# Antibody substitutions at a mixed polar and apolar site on D-aminoacyl-tRNA deacylase

A surface that mixes carboxylates with aliphatic side chains poses a chemical problem: covering the apolar groups is favorable, but stripping water from the neighboring charges is costly. The site considered here, on D-aminoacyl-tRNA deacylase from leotiomyceta, spreads such a mixture across helix, strand and loop.

The target sequence, which may represent one domain of the protein, is: MKAILQRVLSASVTVDKQLISSIGKGVLVFAAVAPGDTEKDVETLATKVLKMRLWDDEAGGRWKHNVQDIHGEVLCGA

The binder is an antibody Fv with the starting sequences: VH: QVQLQESGPGLVKPSQTLSLTCSFSGFSNVLFIYLIGWIRQPSGKGLEWLAHIELEGGPIYNPSLKSRLTISKDTSKNQVSLKITSVTAADTAVYFCARAVIPMGYFSSWGQGTLVTVSS VL: DIQMTQSTSSLSASVGDRVTITCRASQSISNNLNWYQQKPGKAVKLLIYWATNLQSGVPSRFSGSGSGTDYTLTISSLQQEDFATYFCQQSVNLPWTFGQGTKLEIK

Folding the sequences together gives this model.
């Protein structure tokens, strides 16, 4: 399984003119599943996404905070 | 262990609104990867996907029924609800809720279903 | 919409038989085909995902095959607990759609 993560200030998904999801500051995740992948594999990836440190702290320290630390949101798409 | 349970009114009169609730438990802490869908089955017939909602996102509806459906969630109560307006006898069915992990594209865990009958 | 057709609505078999159930899609679904088992009064159970992958906890006598538009669920040696209704479902395009079901009955 492969995923592409993008740090965003906002993101949304619209299908057939329906707004499906929108987020403010956070992470946009695109996951591509492969033969033999399981639900457990997706859960493991999701846990890693929540723990990734992608934001600086208030003192300017590089990549100190994860999405939960900044009270951000995660938008997941396939 | 993953559990889902449907609750509904049993009997609804034509033209009324049918309301269903799915209560769930045993999900992992990463709620953003999950969706809950509603699927129905008229007696002796096949299964029809109605809608689903991402637990940390929004809903998608079957286009053939979209004007009558509203799906909503309350994740603090571990509940997802479905409303169907203007019901007729054609809405008589067993209603299931089920969980999917978003990129997988299938329903791996289902509730036992609840029968709703639309009758005068 | 992608229509899913299970040409056999009812199939009679005996314990120990090899049973095949077929499913045809109205257009290619690129192995995005899932199989479910339903028994009266019970939650629906996922058996096979993505045409050939056996779900955890499902006995190895169940297998899936096929490609394109034509898919098959096989039970290699039928057991008493396998008498149920079986549904295929495509997950390539919304709305996700199911076959009408094949009821497997005791002969």
């Amino acid at each position: 399984m492969k995923a592409i993560l993008q740090r965003v200030l906002s993101a949304s998904v619209t299908v057939d003119k329906q707004l499906i999801s929108s987020i403010g500051k956070g992470v946009l995740v695109f996951a591509a599943v492969a033969p033999g992948d399981t639900e457990k594999d997706v859960e493991t990836l999701a846990t890693k996404v929540l723990k990734m440190r992608l934001w600086d702290d208030e003192a300017g320290g590089r990549w100190k905070h994860n999405v939960q630390d900044i009270h951000g949101e995660v938008l997941c798409g396939a | 262990q993953v559990q889902l349970q449907e609750s509904g009114p049993g009997l609804v009169k034509p033209s009324q609104t049918l309301s269903l609730t799915c209560s769930f438990s045993g999900f992992s802490n990463v709620l953003f990867i999950y969706l809950i869908g509603w699927i129905r089955q008229p007696s002796g017939k096949g299964l029809e996907w109605l809608a689903h909602i991402e637990l940390e996102g929004g809903p998608i509806y079957n286009p053939s029924l979209k004007s009558r459906l509203t799906i909503s969630k309350d994740t603090s109560k571990n509940q997802v609800s479905l409303k169907i307006t203007s019901v007729t006898a054609a809405d008589t069915a067993v209603y299931f809720c089920a969980r999917a992990v978003i990129p997988m594209g299938y329903f791996s865990s289902w509730g036992q279903g609840t029968l709703v009958t639309v009758s005068s | 919409d992608i229509q899913m057709t299970q040409s056999t609505s009812s199939l009679s078999a005996s314990v120990g038989d090899r049973v095949t159930i077929t499913c045809r899609a109205s257009q290619s679904i690129s192995n995005n085909l899932n199989w479910y088992q339903q028994k009266p009064g019970k939650a629906v159970k996922l058996l096979i995902y993505w045409a050939t992958n056996l779900q955890s906890g499902v006995p190895s006598r169940f297998s899936g095959s096929g490609s394109g538009t034509d898919y098959t669920l096989t039970i290699s040696s039928l057991q008493q607990e396998d008498f149920a209704t079986y549904f295929c479902q495509q997950s390539v395009n919304l709305p996700w759609t199911f076959g009408q079901g094949t009821k497997l009955e005791i002969k």

Residues are numbered sequentially along each chain, and binder positions are marked VH or VL. All structures are computed rather than measured, so every effect on binding drawn from them is a prediction. Each candidate is built from, and compared with, the best design so far, called the working design.

## VH Met104His

The first candidate replaces a flexible thioether in CDR-H3 with an imidazole. The starting design has no reliable placement on the target, so no contacts can be assigned to VH Met104. The substitution is predicted to be damaging. The candidate's placement is also uncertain, which leaves the result without a structural explanation, and methionine stays.

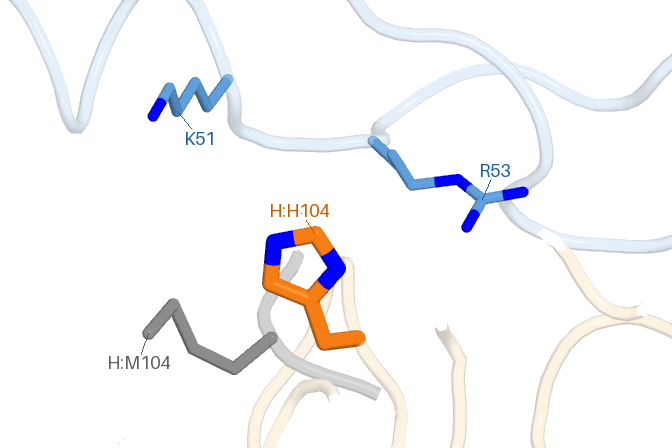
VH Met104His near target Lys51 and Arg53, with the old binder laid onto the new pose, the old side chain gray, the new one orange and target residues blue. The close-ups each come from a single predicted structure, whose polar contacts are dashed; some don't hold up in repeat predictions, and the text doesn't count them.

## VH Ile60Tyr

VH Ile60, in CDR-H2, likewise has no assignable partner. Its replacement by tyrosine is predicted to be advantageous. The complex now adopts a credible pose, in which VH Tyr60 rests against Ile20 on a target strand. The longer, flatter side chain may reach apolar surface that a branched isoleucine covers poorly. This candidate becomes the working design.

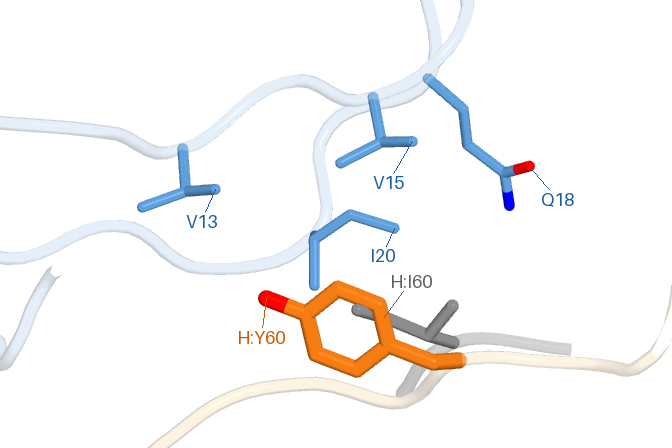
VH Ile60Tyr with target Val13, Val15, Gln18 and Ile20.

## VL Tyr49Phe

The framework residue VL Tyr49 forms a hydrogen bond with the backbone of target Asp37. Phenylalanine, which keeps the ring without its hydroxyl, is predicted to be damaging. The candidate has no dependable pose, but the chemical difference suggests that a polar group matters beside this target loop. Tyrosine is retained.

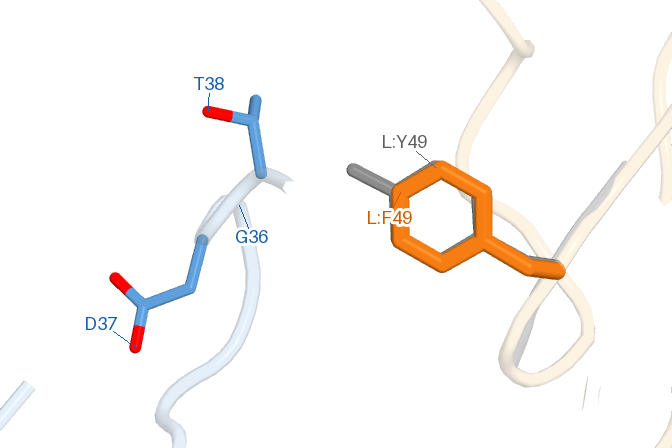
VL Tyr49Phe, laid onto the earlier design's pose, beside target Gly36, Asp37 and Thr38.

## VH Tyr106Lys

In CDR-H3, VH Tyr106 lies against target Glu39, and lysine would bring a positive charge near that carboxylate. The substitution is predicted to be damaging and is not kept. The placement of the Fv becomes uncertain, so no salt bridge can be claimed. Dehydrating an ammonium group here may cost more than any charge pairing returns.

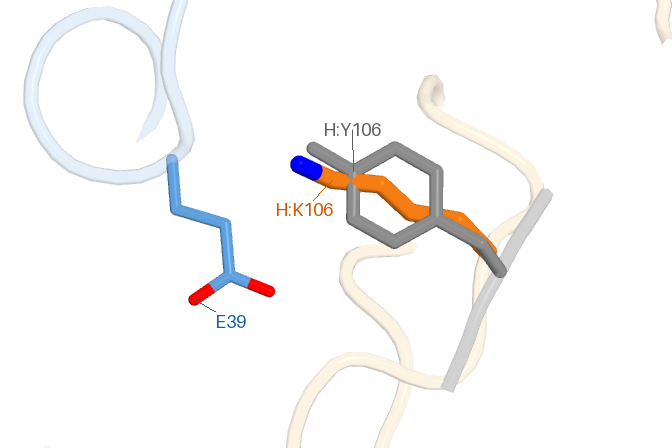
VH Tyr106Lys beside target Glu39.

## VH Ser28Lys/Tyr34His/Met104His

This candidate alters two loops. In CDR-H1, VH Ser28 grazes target Glu43, while VH Tyr34 both lies against it and hydrogen bonds to it. In CDR-H3, VH Met104 contacts target Thr38 and Glu39. The combination is predicted to be severely damaging, and it yields no trustworthy pose. Disturbing the partners of both glutamates may be responsible, although the loss cannot be apportioned among the substitutions. None is carried forward.

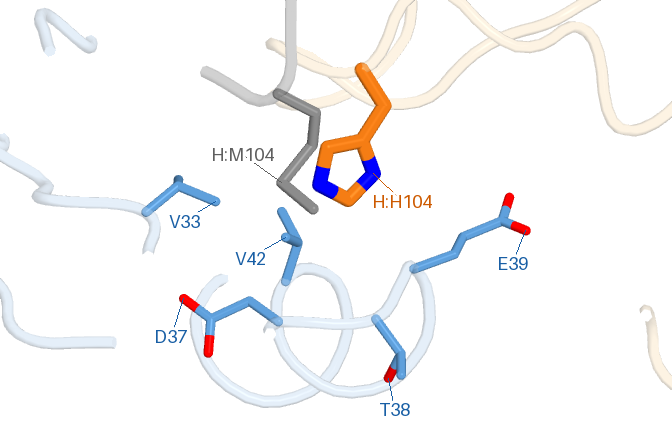
The VH Met104His substitution with target Val33, Asp37, Thr38, Glu39 and Val42.

## VH Ile33Val

VH Ile33 of CDR-H1 sits against Val42, Glu43 and Ala46 on the target helix. Valine preserves its branching but is one carbon smaller. This change is predicted to be severely damaging, and the Fv can no longer be positioned with confidence. So large a penalty suggests that isoleucine fits the helical surface closely, and it remains in the working design.

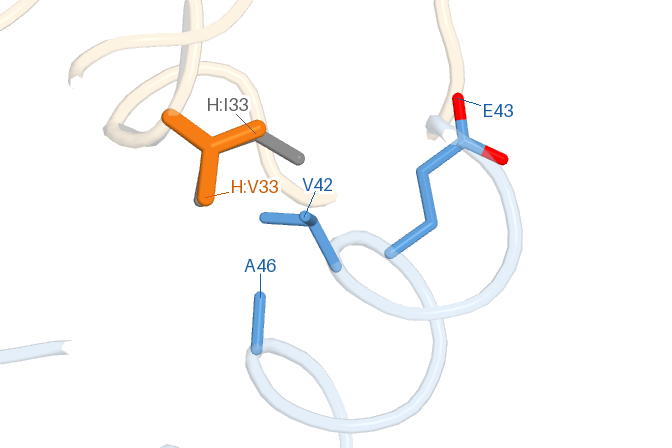
VH Ile33Val, laid onto the earlier design's pose, with target Val42, Glu43 and Ala46.

## VH Gly58Val

The backbone of VH Gly58, in CDR-H2, hydrogen bonds to target Ser21. Introducing valine is predicted to be damaging and leaves the binding mode unresolved. Glycine permits backbone angles and close approaches that a branched residue resists, so valine may distort the loop or crowd the target strand. Glycine is kept.

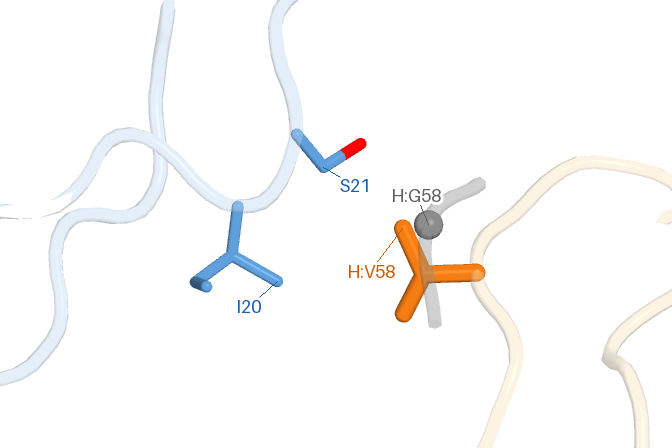
VH Gly58Val beside target Ile20 and Ser21.

## VH Tyr34Lys

Here lysine replaces VH Tyr34, exchanging the ring and hydroxyl that engage target Glu43 for a flexible cation. The candidate is predicted to be severely damaging to binding and is set aside. No reliable contacts emerge. An opposite charge appears to be a poor replacement for a rigid side chain that supplies packing and a hydrogen bond together.

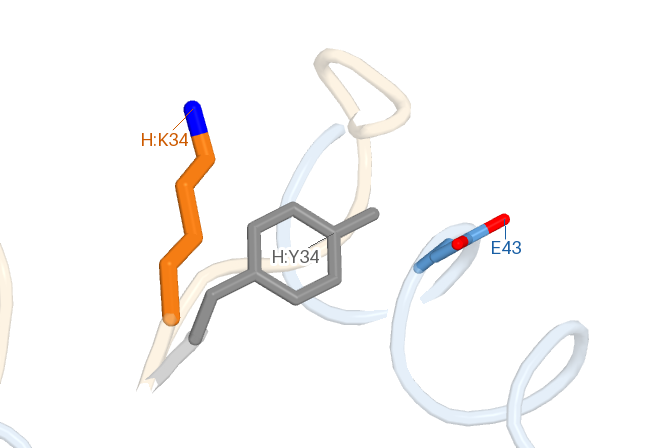
VH Tyr34Lys, laid onto the earlier design's pose, near target Glu43.

## VH Tyr34Trp

The same partner of target Glu43 now becomes tryptophan, another aromatic hydrogen bond donor. This is predicted to be damaging, though less so than lysine, and the pose is again uncertain. The indole may preserve some packing while presenting its bulk and its donor in a less suitable geometry. The working design keeps tyrosine.

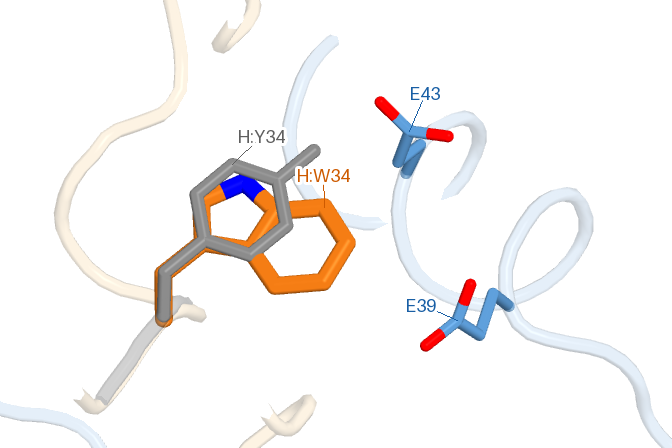
VH Tyr34Trp with target Glu39 and Glu43.

## VL Asn32Tyr

VL Asn32, in CDR-L1, makes no persistent contact with the target. Tyrosine at this position is predicted to be tolerated, with essentially no change. The larger residue also finds no stable partner, which suggests that the position lies outside the interface. The substitution is not adopted.

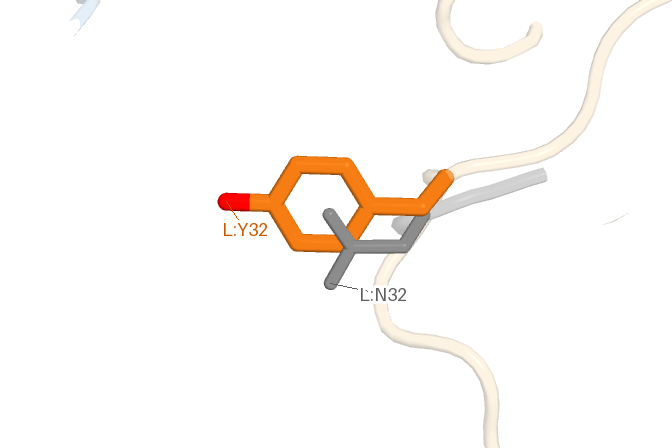
VL Asn32Tyr, with no target residue close enough to be drawn.

## VL Tyr49His

This candidate places histidine where VL Tyr49 hydrogen bonds to the backbone of target Asp37. It is predicted to be tolerated, leaving the working design unchanged. Histidine only brushes Asp37, and other contacts shift. VH Met104 gains target Val33 and Val42 but loses Glu39, VL Trp50 moves from target Asp37 to Pro35, and VH Val30 loses target Thr47.

These changes may roughly cancel. Since histidine is tolerated where phenylalanine is not, the polarity of the ring may matter more than the particular hydrogen bond.

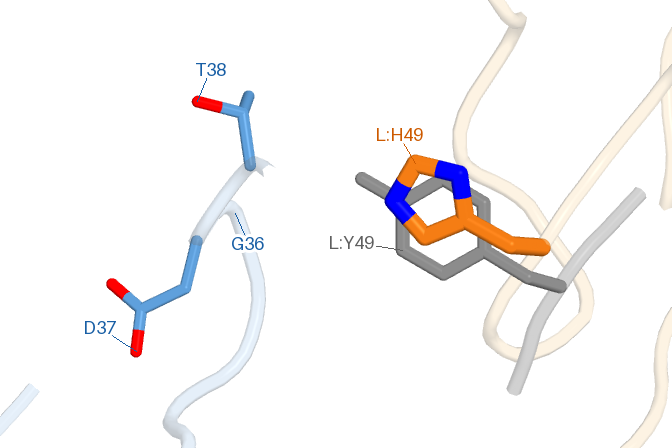
VL Tyr49His beside target Gly36, Asp37 and Thr38.

## VH Tyr106Met/VL Trp50Met/VL Asn53Ser

These substitutions span CDR-H3 and CDR-L2. Beforehand, VH Tyr106 contacts target Glu39, VL Trp50 lies against target Val33 and Asp37, and VL Asn53 only just reaches target Gly36. Together they are predicted to be advantageous, and all three enter the working design.

VH Met106 maintains the contact with Glu39, VL Met50 lies along target Val33, Ala34 and Pro35, and VL Ser53 hydrogen bonds to the backbone of Gly36. Nearby, VH Pro103 gains target Ala31 and Cys76, and VH Met104 gains Val33. Smaller side chains may let the target loop settle closer, but this candidate alone cannot assign the credit.

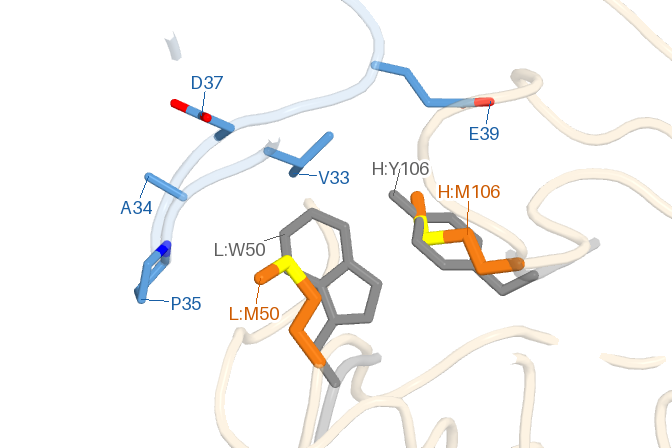
VL Trp50Met and VH Tyr106Met with target Val33, Ala34, Pro35, Asp37 and Glu39.

## VL Met50Trp

VL Met50, which follows the target loop from Val33 to Pro35, is returned to tryptophan on its own. The reversal is predicted to be damaging. Tryptophan again contacts target Val33 and Asp37, while VH Met104 loses Val33 and VL Tyr49 loses its packing against Asp37. This isolates a contribution from methionine, which is retained and probably conforms to the loop better than a rigid indole.

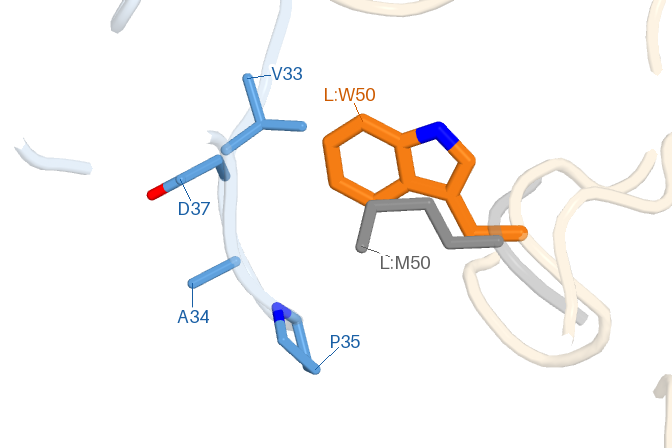
VL Met50Trp with target Val33, Ala34, Pro35 and Asp37.

## VH Ile102Trp

VH Ile102, in CDR-H3, touches target Cys76. Enlarging it to tryptophan is predicted to be advantageous. The new residue spreads over target Val29, Phe30, Ala31 and Cys76 and hydrogen bonds to the backbone of Gly77. Elsewhere, VH Val30 gains contact with target Glu43, and VH Glu54 and VH Lys66 form hydrogen bonds to target Ser21 and Gln18, respectively, although VH Pro103 loses Cys76.

The indole plausibly covers apolar strand surface that isoleucine leaves exposed, while also satisfying a polar backbone group. This candidate becomes the working design.

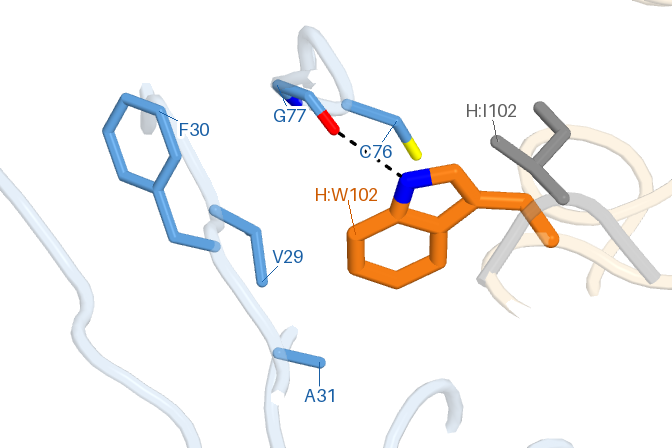
VH Ile102Trp with target Val29, Phe30, Ala31, Cys76 and Gly77.

## VH Val101Asn

The adjacent VH Val101 rests on Glu39 and Val42 of the target helix. Asparagine, similar in size but polar, is predicted to be severely damaging and is not kept. It makes only glancing contact with either residue. The amide probably pays a dehydration cost without replacing the apolar packing of valine.

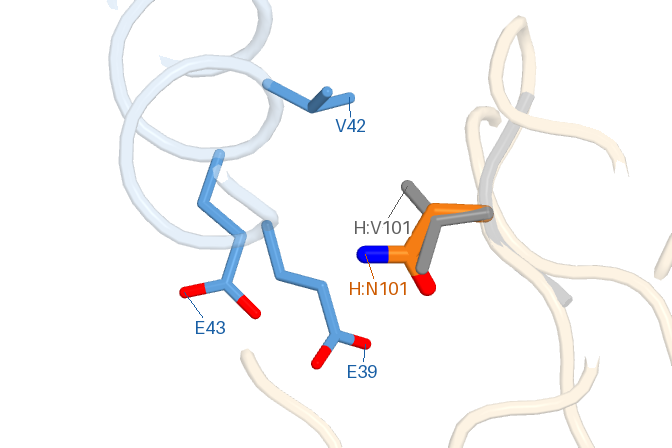
VH Val101Asn with target Glu39, Val42 and Glu43.

## VH Ile60Tyr/Ile102Trp/Tyr106Met with VL Trp50Met/Asn53Ser

The best design overall carries these five substitutions. Together they are predicted to be strongly advantageous relative to the start, and the interface is modeled with confidence.

Its sequences are: VH: QVQLQESGPGLVKPSQTLSLTCSFSGFSNVLFIYLIGWIRQPSGKGLEWLAHIELEGGPYYNPSLKSRLTISKDTSKNQVSLKITSVTAADTAVYFCARAVWPMGMFSSWGQGTLVTVSS VL: DIQMTQSTSSLSASVGDRVTITCRASQSISNNLNWYQQKPGKAVKLLIYMATSLQSGVPSRFSGSGSGTDYTLTISSLQQEDFATYFCQQSVNLPWTFGQGTKLEIK

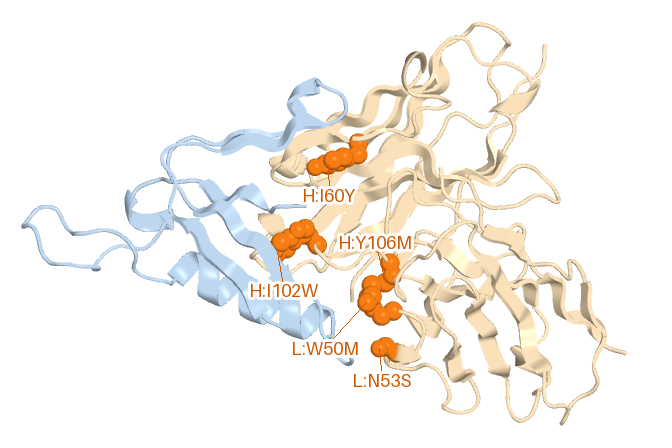
The whole final complex, with the target pale blue, the binder pale orange and the side chains that differ from the start as orange spheres.

## What the predictions favor

On the target helix, the predictions favor closely fitted apolar residues, notably VH Ile33 and VH Val101 around target Val42. VH Phe32 extends this packing toward target Val49 and Leu50, although it is not varied. Target Glu43 is best served by VH Tyr34 among the residues tried. Target Glu39 is flanked by VH Met104 and Met106, with a salt bridge from VH Arg99 and a hydrogen bond from VH Ser108, the latter two also untested.

On the target strands, the favored residues are large aromatics, with tryptophan at VH 102 and tyrosine at VH 60, together with glycine at VH 58 for a close backbone approach. Along the target loop, the models prefer a flexible methionine at VL 50 and a polar ring at VL 49. VL Ser53 and VH Met106 are supported only as parts of a combination.

The predictions argue against placing lysine at VH 34 or 106 merely because a glutamate is near. They also disfavor shortening VH Ile33, putting asparagine at VH 101 or histidine at VH 104, removing the hydroxyl of VL Tyr49, and adding bulk at VH 34, VH 58 or VL 50. Size appears to help where there is apolar surface to cover, and at the positions tested near the glutamates, fit appears to matter more than opposite charge.